# Mutating an antibody Fv against Myxococcia small ribosomal subunit protein bS20

Target bS20 (residues unprefixed): MAHHKQAEKRNRQSQRRALRNKSVRTGVRTAIKKLRQALARAKPEEVQGLLRQAIRMLDRAHSKGVLTRRAASRRISQVARAAAAATRAKS

Starting Fv (heavy H: and light L:, each numbered sequentially): VH: EVQLVESGGGLVKPGGSLRLSCAASGFNVGDHNLNWVRQAPGKGLEWVGRIYPEPLEEPTDYAAPVKGRFTISRDDSKNTLYLQMNSLKSEDTAVYYCTTTFISIRNKKAEEYWGQGTLVTVSS VL: QSVLTQPPSVSGAPGQRVTISCTGSSSKIKDDDYVYWYQQLPGTAPKLIIYGNSKRPSGVPDRFSASKSGPSASLAITGLQAEDEADYYCQSYDSKDDGYPVFGTGTKVTVL

In silico complex, binder last:
């Protein structure tokens, strides 16, 4: 009786945690998608704000335990590099 | 200076295949959004597809008339964008351009570069 | 099929003003989607002359201007010059999904 109720409680908590983690990952993907689209559509006035939002979402993913610090820092570097490269021609 | 040079166009029969190249200089193709745009003789411009920078996790998008038949790729070591065209149809006859956009975040401006184009003719 | 409709041609004498309309038919130009304009001189690749509805890239003279109002956009050329004789295309995005680029039908500008 008691251990059956505990197993059901652990199952519900695991399902809630999985749904929260998926929501955090979706938020990261959405922020990166908006940045990608601003770059592709030549919306320079939007890029800086969207880059900050993508960085914020990656930091939140680390804070919520979805990403390690190293993974979040690497992803932040990647999105910043892509935004910087799009603005610079070699001469 | 930024330059884009398309090559690989030519005459091909319906059902055939052809691979176009877009050689880039002045920037790294892996770091930029790149597009293919075509123009049938005497007609207007038509977007064909795009490839996103690798760090932004989306490789390619295609216009409906070419989806499943055309594939965009790049080779970072040759700094070259490719368009693989399979199952070619007469309506694919066009000049094909590659293009990219540069954005100045500081100045909030954009600049766009186009190649000179390469002609593909699909005819019996 | 999504279409941005432009007049097939417009003409003007040197020094005059011409305008080119760009209107969505079956796909709407969203309020937050930008319109872009391209000039294509005979035998050359297109050149971006307007981005973000009304902004000019470096090197584009201010006699080229553009605006957007709802589903419609307009390019104006003032002080028309012989070198302005070209084909002009608007470009925006299909309102579905992520919005893929859609070009207008094109307008030939003739200088009389």
């Amino acid at each position: 009786m008691a251990h059956h109720k505990q197993a059901e409680k652990r199952n519900r908590q695991s399902q809630r945690r999985a749904l929260r983690n998926k929501s955090v990952r979706t938020g990261v993907r959405t922020a990166i998608k908006k940045l990608r689209q601003a770059l592709a559509r030549a919306k320079p006035e939007e890029v800086q704000g969207l880059l900050r939002q993508a960085i914020r979402m990656l930091d939140r993913a680390h804070s919520k335990g979805v990403l390690t610090r190293r993974a979040a820092s690497r992803r932040i570097s990647q999105v910043a590099r892509a935004a910087a490269a799009a603005t610079r021609a070699k001469s | 200076e930024v330059q884009l040079v398309e090559s690989g166009g030519g005459l091909v029969k319906p059902g055939g295949s052809l691979r176009l190249s877009c050689a880039a200089s002045g920037f790294n193709v892996g770091d930029h959004n790149l597009n293919w745009v075509r123009q049938a003789p005497g007609k207007g411009l038509e977007w064909v597809g795009r490839i996103y920078p690798e760090p932004l996790e989306e490789p390619t998008d295609y216009a409906a008339p070419v989806k499943g038949r055309f594939t965009i790729s790049r080779d970072d070591s040759k700094n070259t964008l490719y368009l693989q065209m399979n199952s070619l149809k007469s309506e694919d006859t066009a000049v094909y351009y590659c293009t990219t956009t540069f954005i100045s975040i500081r100045n909030k401006k954009a600049e766009e570069y186009w190649g000179q184009g390469t002609l593909v003719t699909v005819s019996s | 099929q999504s279409v941005l409709t432009q007049p097939p041609s417009v003409s003007g004498a040197p020094g005059q003003r011409v305008t080119i309309s760009c209107t969505g038919s079956s796909s709407k130009i969203k309020d937050d989607d930008y319109v872009y304009w391209y000039q294509q001189l005979p035998g050359t690749a297109p050149k971006l002359i307007i981005y973000g509805n009304s902004k000019r890239p470096s090197g584009v003279p201010d006699r080229f201007s553009a605006s957007k109002s709802g589903p419609s956009a307009s390019l104006a050329i003032t002080g028309l010059q012989a070198e302005d004789e070209a084909d002009y295309y608007c470009q925006s995005y299909d309102s579905k999904d992520d919005g893929y680029p859609v070009f207008g039908t094109g307008t030939k500008v003739t200088v009389l």

Every structure and binding outcome here is predicted rather than measured.

## H:S104N + L:K96G

This pair flags a possible affinity gain and becomes the reference. In CDR-H3, H:S104 only grazes P44 and T87, whereas the longer asparagine rests against A89. L:96 in CDR-L3 has no lasting target contact before or after. The asparagine is the more visible explanation, but neither mutation is tested alone.

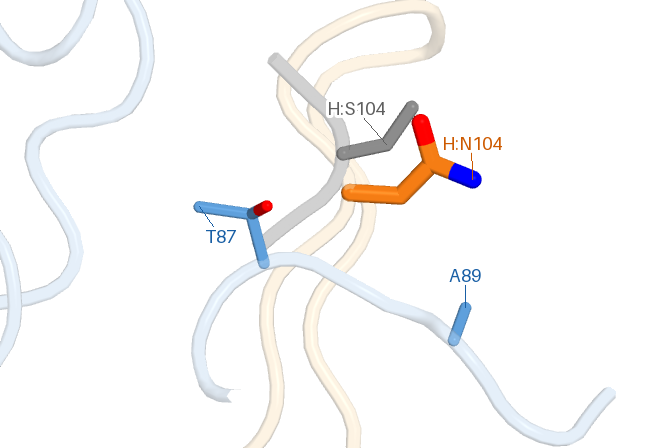
H:S104N near T87 and A89, with the old side chain gray, the new one orange and target residues blue. Throughout, dashed lines are the polar contacts of just the one model drawn; only those that persist from model to model count as bonds in the text.

## H:F102Y + H:I103L

Computed against the reference, this design is strongly negative for binding. H:I103 in CDR-H3 had nestled among L39, A42, P44 and T87, with a backbone hydrogen bond to A86, while H:F102 skimmed A85, A86 and R88. Both changes look conservative, yet no reliable pose emerges to show which matters.

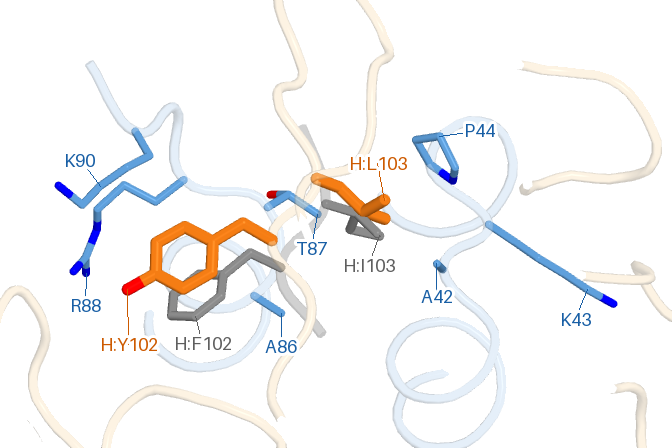
H:I103L and H:F102Y near A42, P44, A86, T87 and R88.

## H:H32I + H:P55L + H:Y113Q + L:Y93Q

With these mutations, the modelled hold on the target loosens. Glutamine at L:93 gives up most of the ring's packing against R41, and leucine at H:55 in CDR-H2 keeps Q78 but loses A82. H:32 and H:113 were marginal contacts, so lost packing is a plausible cause.

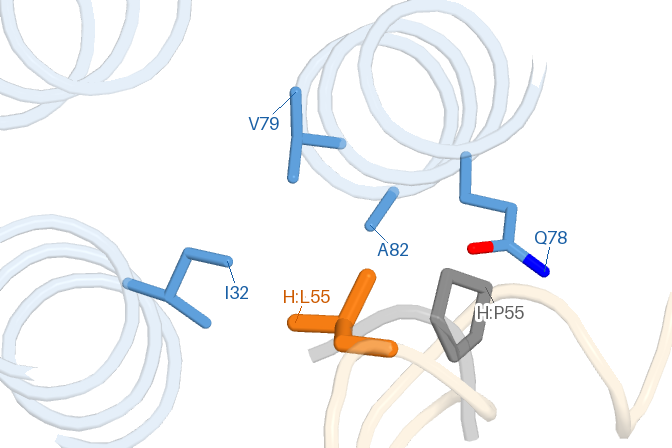
H:P55L near I32, Q78, V79 and A82.

## H:D31I + H:F102E + L:D98M

Consider this trio, which is predicted to worsen binding sharply. H:D31 in CDR-H1 had lain against A85, and L:D98 had formed a salt bridge with K33. Both acids become hydrophobic while the H:F102 ring becomes an acid. The complex is too uncertain to separate their effects.

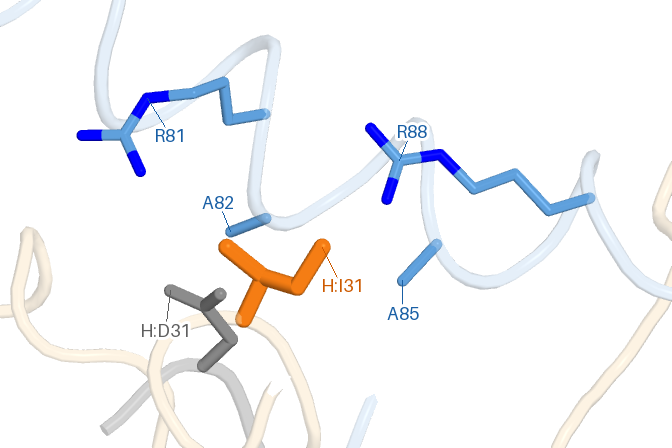
H:D31I near R81, A82, A85 and R88.

## H:E57G + L:Y93F

With this pair, predicted binding holds steady, and the reference stays. Glycine removes the salt bridge from H:E57 in CDR-H2 to R75. Phenylalanine at L:93 still leans on R41, suggesting that the ring matters more than its hydroxyl.

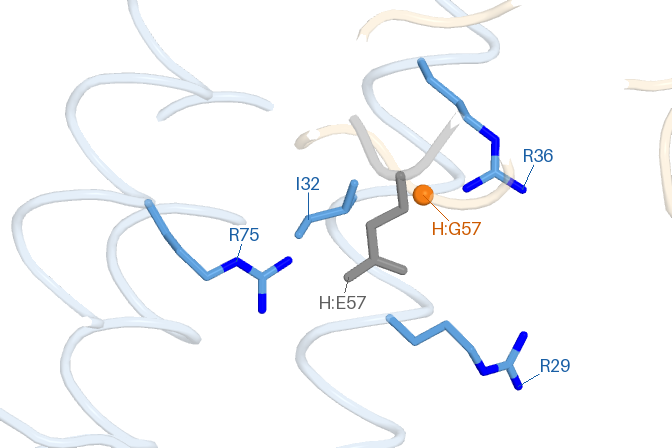
H:E57G near R29, I32, R36 and R75.

## H:L56M + H:T101I + L:D33N

The flag here is a possible affinity loss. Branched H:L56 had fitted against I32, R36, V79 and A82; methionine instead meets V28, I32 and R75. Neutralizing L:D33 in CDR-L1 removes its salt bridges to R41 and K43. Either could hurt, while H:101 stays off the target.

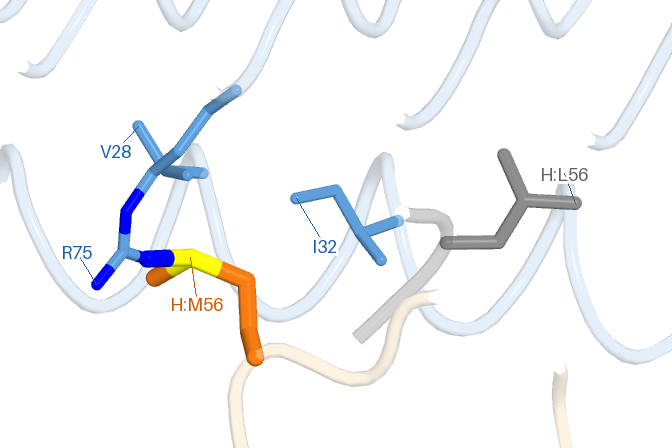
H:L56M near V28, I32 and R75, with the old binder superimposed on the new pose.

## H:Y52T + H:I105P

Against the reference, the computed outcome is heavily negative, with no dependable pose. The H:Y52 ring in CDR-H2 had covered R36 and A40, and H:I105 had touched Q48 and T87. Threonine may be too short to replace the ring, and proline may distort CDR-H3.

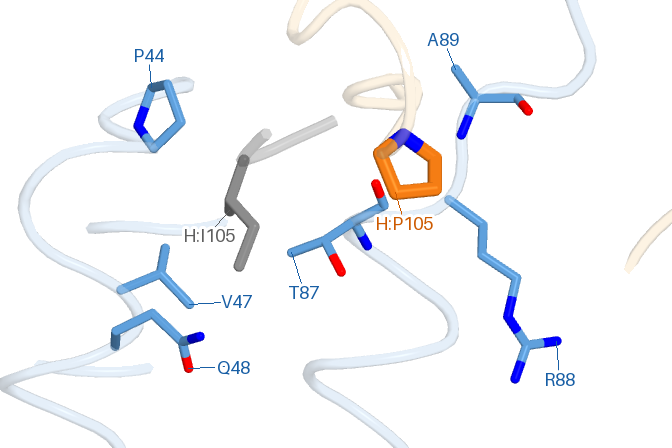
H:I105P overlaid on the earlier pose, near P44, V47, Q48 and T87.

## H:L56H + H:F102Q + H:N104Y

With this set, the predicted grip slackens greatly, and the Fv cannot be placed with confidence. Polar histidine replaces the leucine facing I32, V79 and A82, H:102 loses its ring, and a bulky tyrosine replaces the asparagine beside A89. Any of these could contribute.

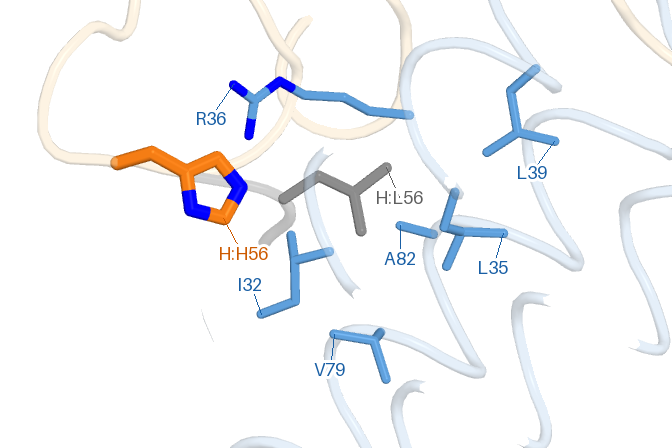
H:L56H overlaid on the earlier pose, near I32, R36, V79 and A82.

## H:P55G + H:I103L + L:G99V

Consider this combination, which is expected to improve binding and becomes the reference. Valine gives L:99 a side chain that reaches Q37, A40 and R41, where glycine offered a backbone hydrogen bond to R41. H:L103 packs less broadly, retaining A42, but pairs its backbone with T87 as well as A86. H:G55 surrenders proline's packing on Q78 and A82.

Since H:I103L is acceptable here, H:F102Y looks the likelier cause of that earlier pair's loss, though the background differs.

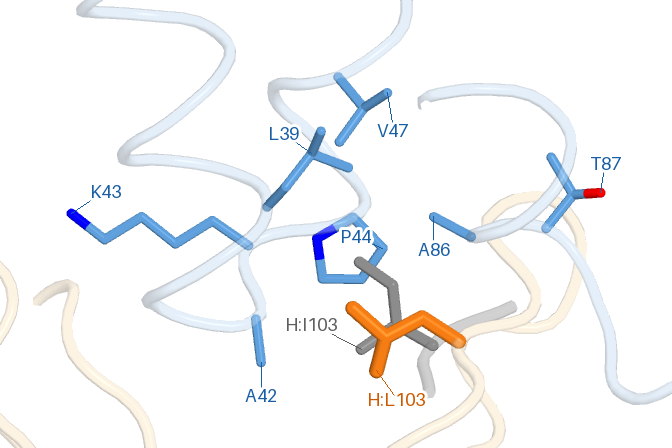
H:I103L near L39, A42, P44, A86 and T87.

## H:F27L + H:N28S + L:Y93R + L:G96M

With these changes, modelled binding weakens. L:R93 still contacts R41 and hydrogen-bonds to the A40 backbone, but placing one positive charge beside another may be costly. The L:96 backbone bond moves from R41 to Q37, and L:V99 loses A40. Neither CDR-H1 position engages the target.

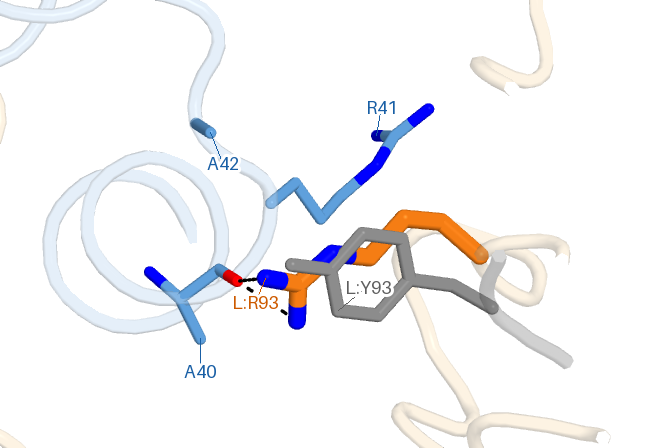
L:Y93R near A40, R41 and A42.

## H:H32S + H:Y52F

This pair registers as a possible no-op for affinity and is not kept. Serine at H:32 drops the A85 contact, while H:F52 preserves the packing against R36 and A40. Again, a tyrosine hydroxyl appears dispensable.

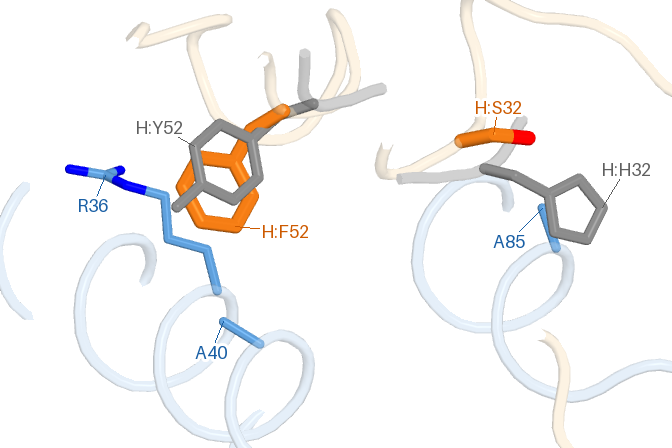
H:Y52F and H:H32S near R36, A40 and A85.

## L:D33L + L:Y34R

The computed comparison comes out negative for binding. Leucine at L:33 cannot form the salt bridges to R41 and K43. Arginine at L:34 trades tyrosine's A42 packing and E45 hydrogen bond for an E45 salt bridge, which apparently does not compensate.

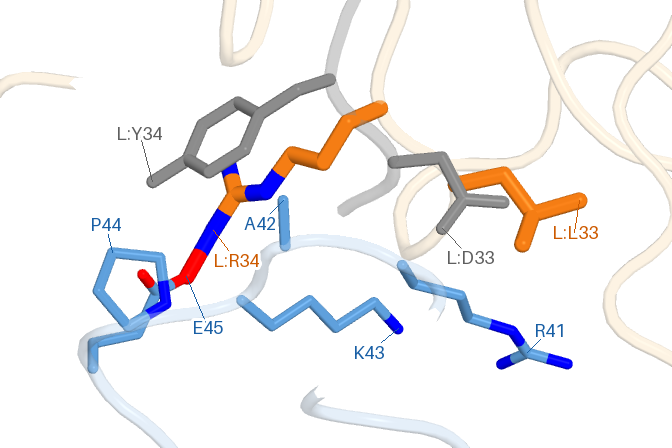
L:Y34R and L:D33L near R41, A42, K43 and E45.

## H:E54K + H:E57G

With both CDR-H2 acids replaced, the predicted hold is about unchanged, so the reference stands. H:E54 had only brushed Q78. H:G57 loses the I32 contact and the R75 salt bridge, reinforcing the idea that this bridge contributes little.

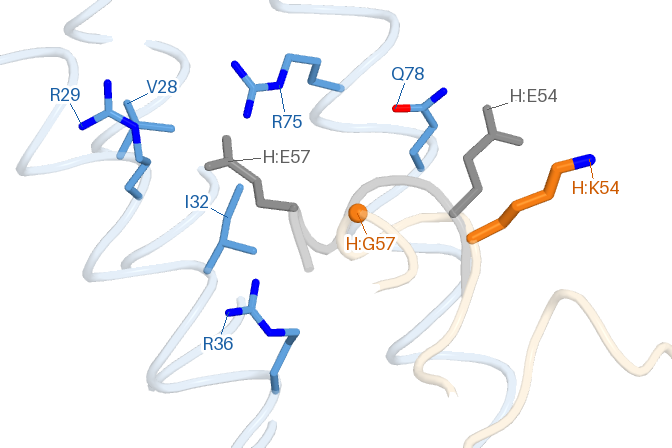
H:E57G and H:E54K near I32, R36, R75 and Q78.

## H:F27L + H:Y52F + H:N104Q

Take this set, which tends to leave computed binding alone and is not carried forward. H:F52 retains R36 but not A40, H:Q104 loses asparagine's faint contact with A86 and T87, and H:27 remains outside the interface.

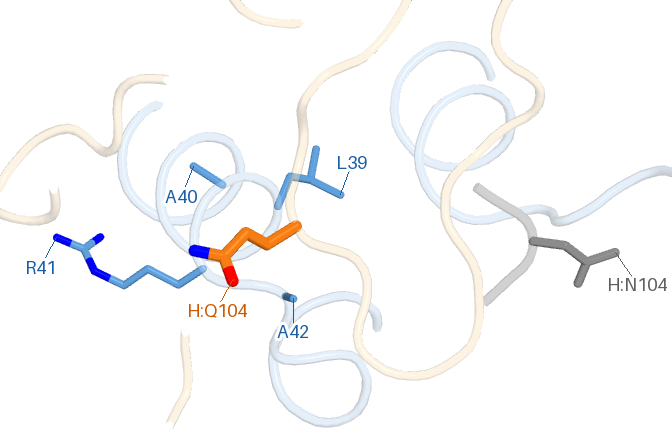
H:N104Q with L39, A40, R41 and A42 drawn, and the old binder superimposed on the new pose.

## H:G26N + H:L103E + H:R106N + L:D32E

With these mutations, predicted binding falls. Glutamate at H:103 touches P44 but loses A42 and the backbone bonds to A86 and T87; a charge probably suits this largely nonpolar patch poorly. L:E32 exchanges the K43 salt bridge for a backbone hydrogen bond. H:26 and H:106 are peripheral.

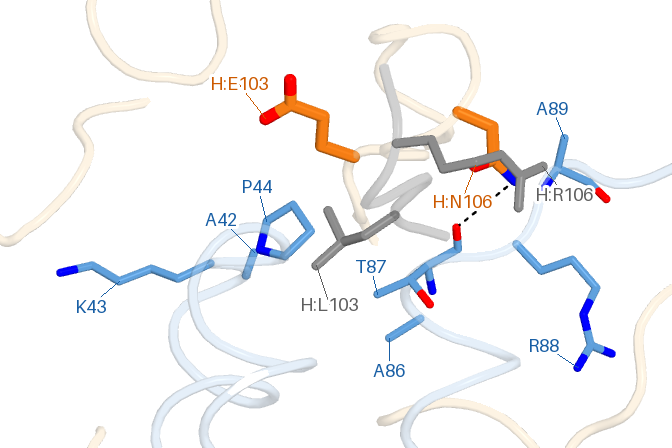
H:L103E and H:R106N near A42, P44, A86, T87 and A89.

## H:N33L + H:E54K + H:N107S + L:Y93F

This design flags a possible affinity gain and becomes the reference. In CDR-H1, leucine at H:33 settles against L39, which asparagine scarcely reached. H:P53 also gains L39, and H:L56 gains L35. L:F93 keeps R41, while H:K54 and H:S107 make little or no contact. Better hydrophobic packing is a reasonable explanation, although H:N33L is never isolated.

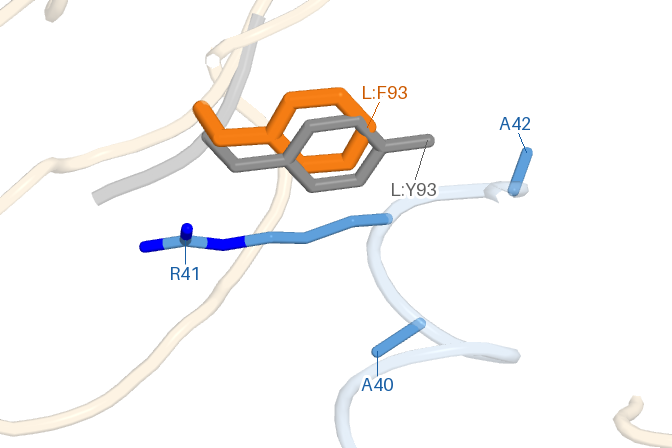
L:Y93F near A40, R41 and A42.

## What bS20 wants from a binder

The best design combines H:N33L + H:E54K + H:P55G + H:I103L + H:S104N + H:N107S + L:Y93F + L:K96G + L:G99V. It has a confidently modelled interface and is predicted to bind far better than the start.

Final Fv: VH: EVQLVESGGGLVKPGGSLRLSCAASGFNVGDHLLNWVRQAPGKGLEWVGRIYPKGLEEPTDYAAPVKGRFTISRDDSKNTLYLQMNSLKSEDTAVYYCTTTFLNIRSKKAEEYWGQGTLVTVSS VL: QSVLTQPPSVSGAPGQRVTISCTGSSSKIKDDDYVYWYQQLPGTAPKLIIYGNSKRPSGVPDRFSASKSGPSASLAITGLQAEDEADYYCQSFDSGDDVYPVFGTGTKVTVL

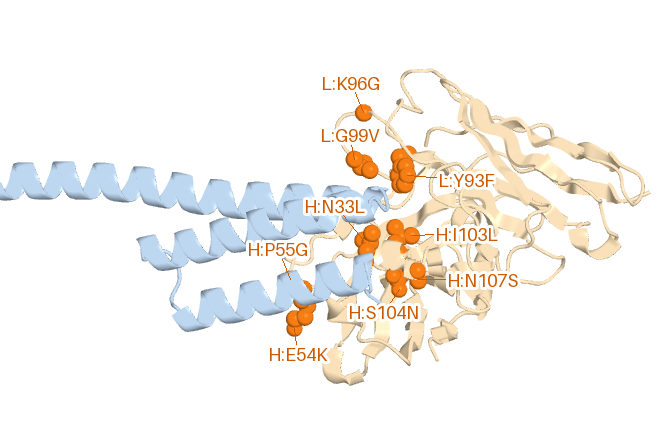
The final complex, with the target pale blue, the binder pale orange and mutated side chains as orange spheres.

The predictions favor hydrophobic coverage of the target's helices: leucine at H:33 against L39, leucine at H:56 among I32, L35 and A82, and tyrosine or phenylalanine at H:52 over R36. H:103 suits leucine or isoleucine beside A42 and P44, with its backbone bonded to A86.

Around R41, they favor an aromatic ring at L:93, valine at L:99 and aspartate at L:33. Both designs that remove that aspartate fare worse, whereas the H:E57 bridge to R75 seems expendable.

They argue against a charge at H:103, glutamine or arginine at L:93, proline at H:105, and replacing H:F102. Every design that changes this phenylalanine loses a reliable pose, which its light contacts do not explain. All these mutations come in groups, so each single-position preference remains an inference.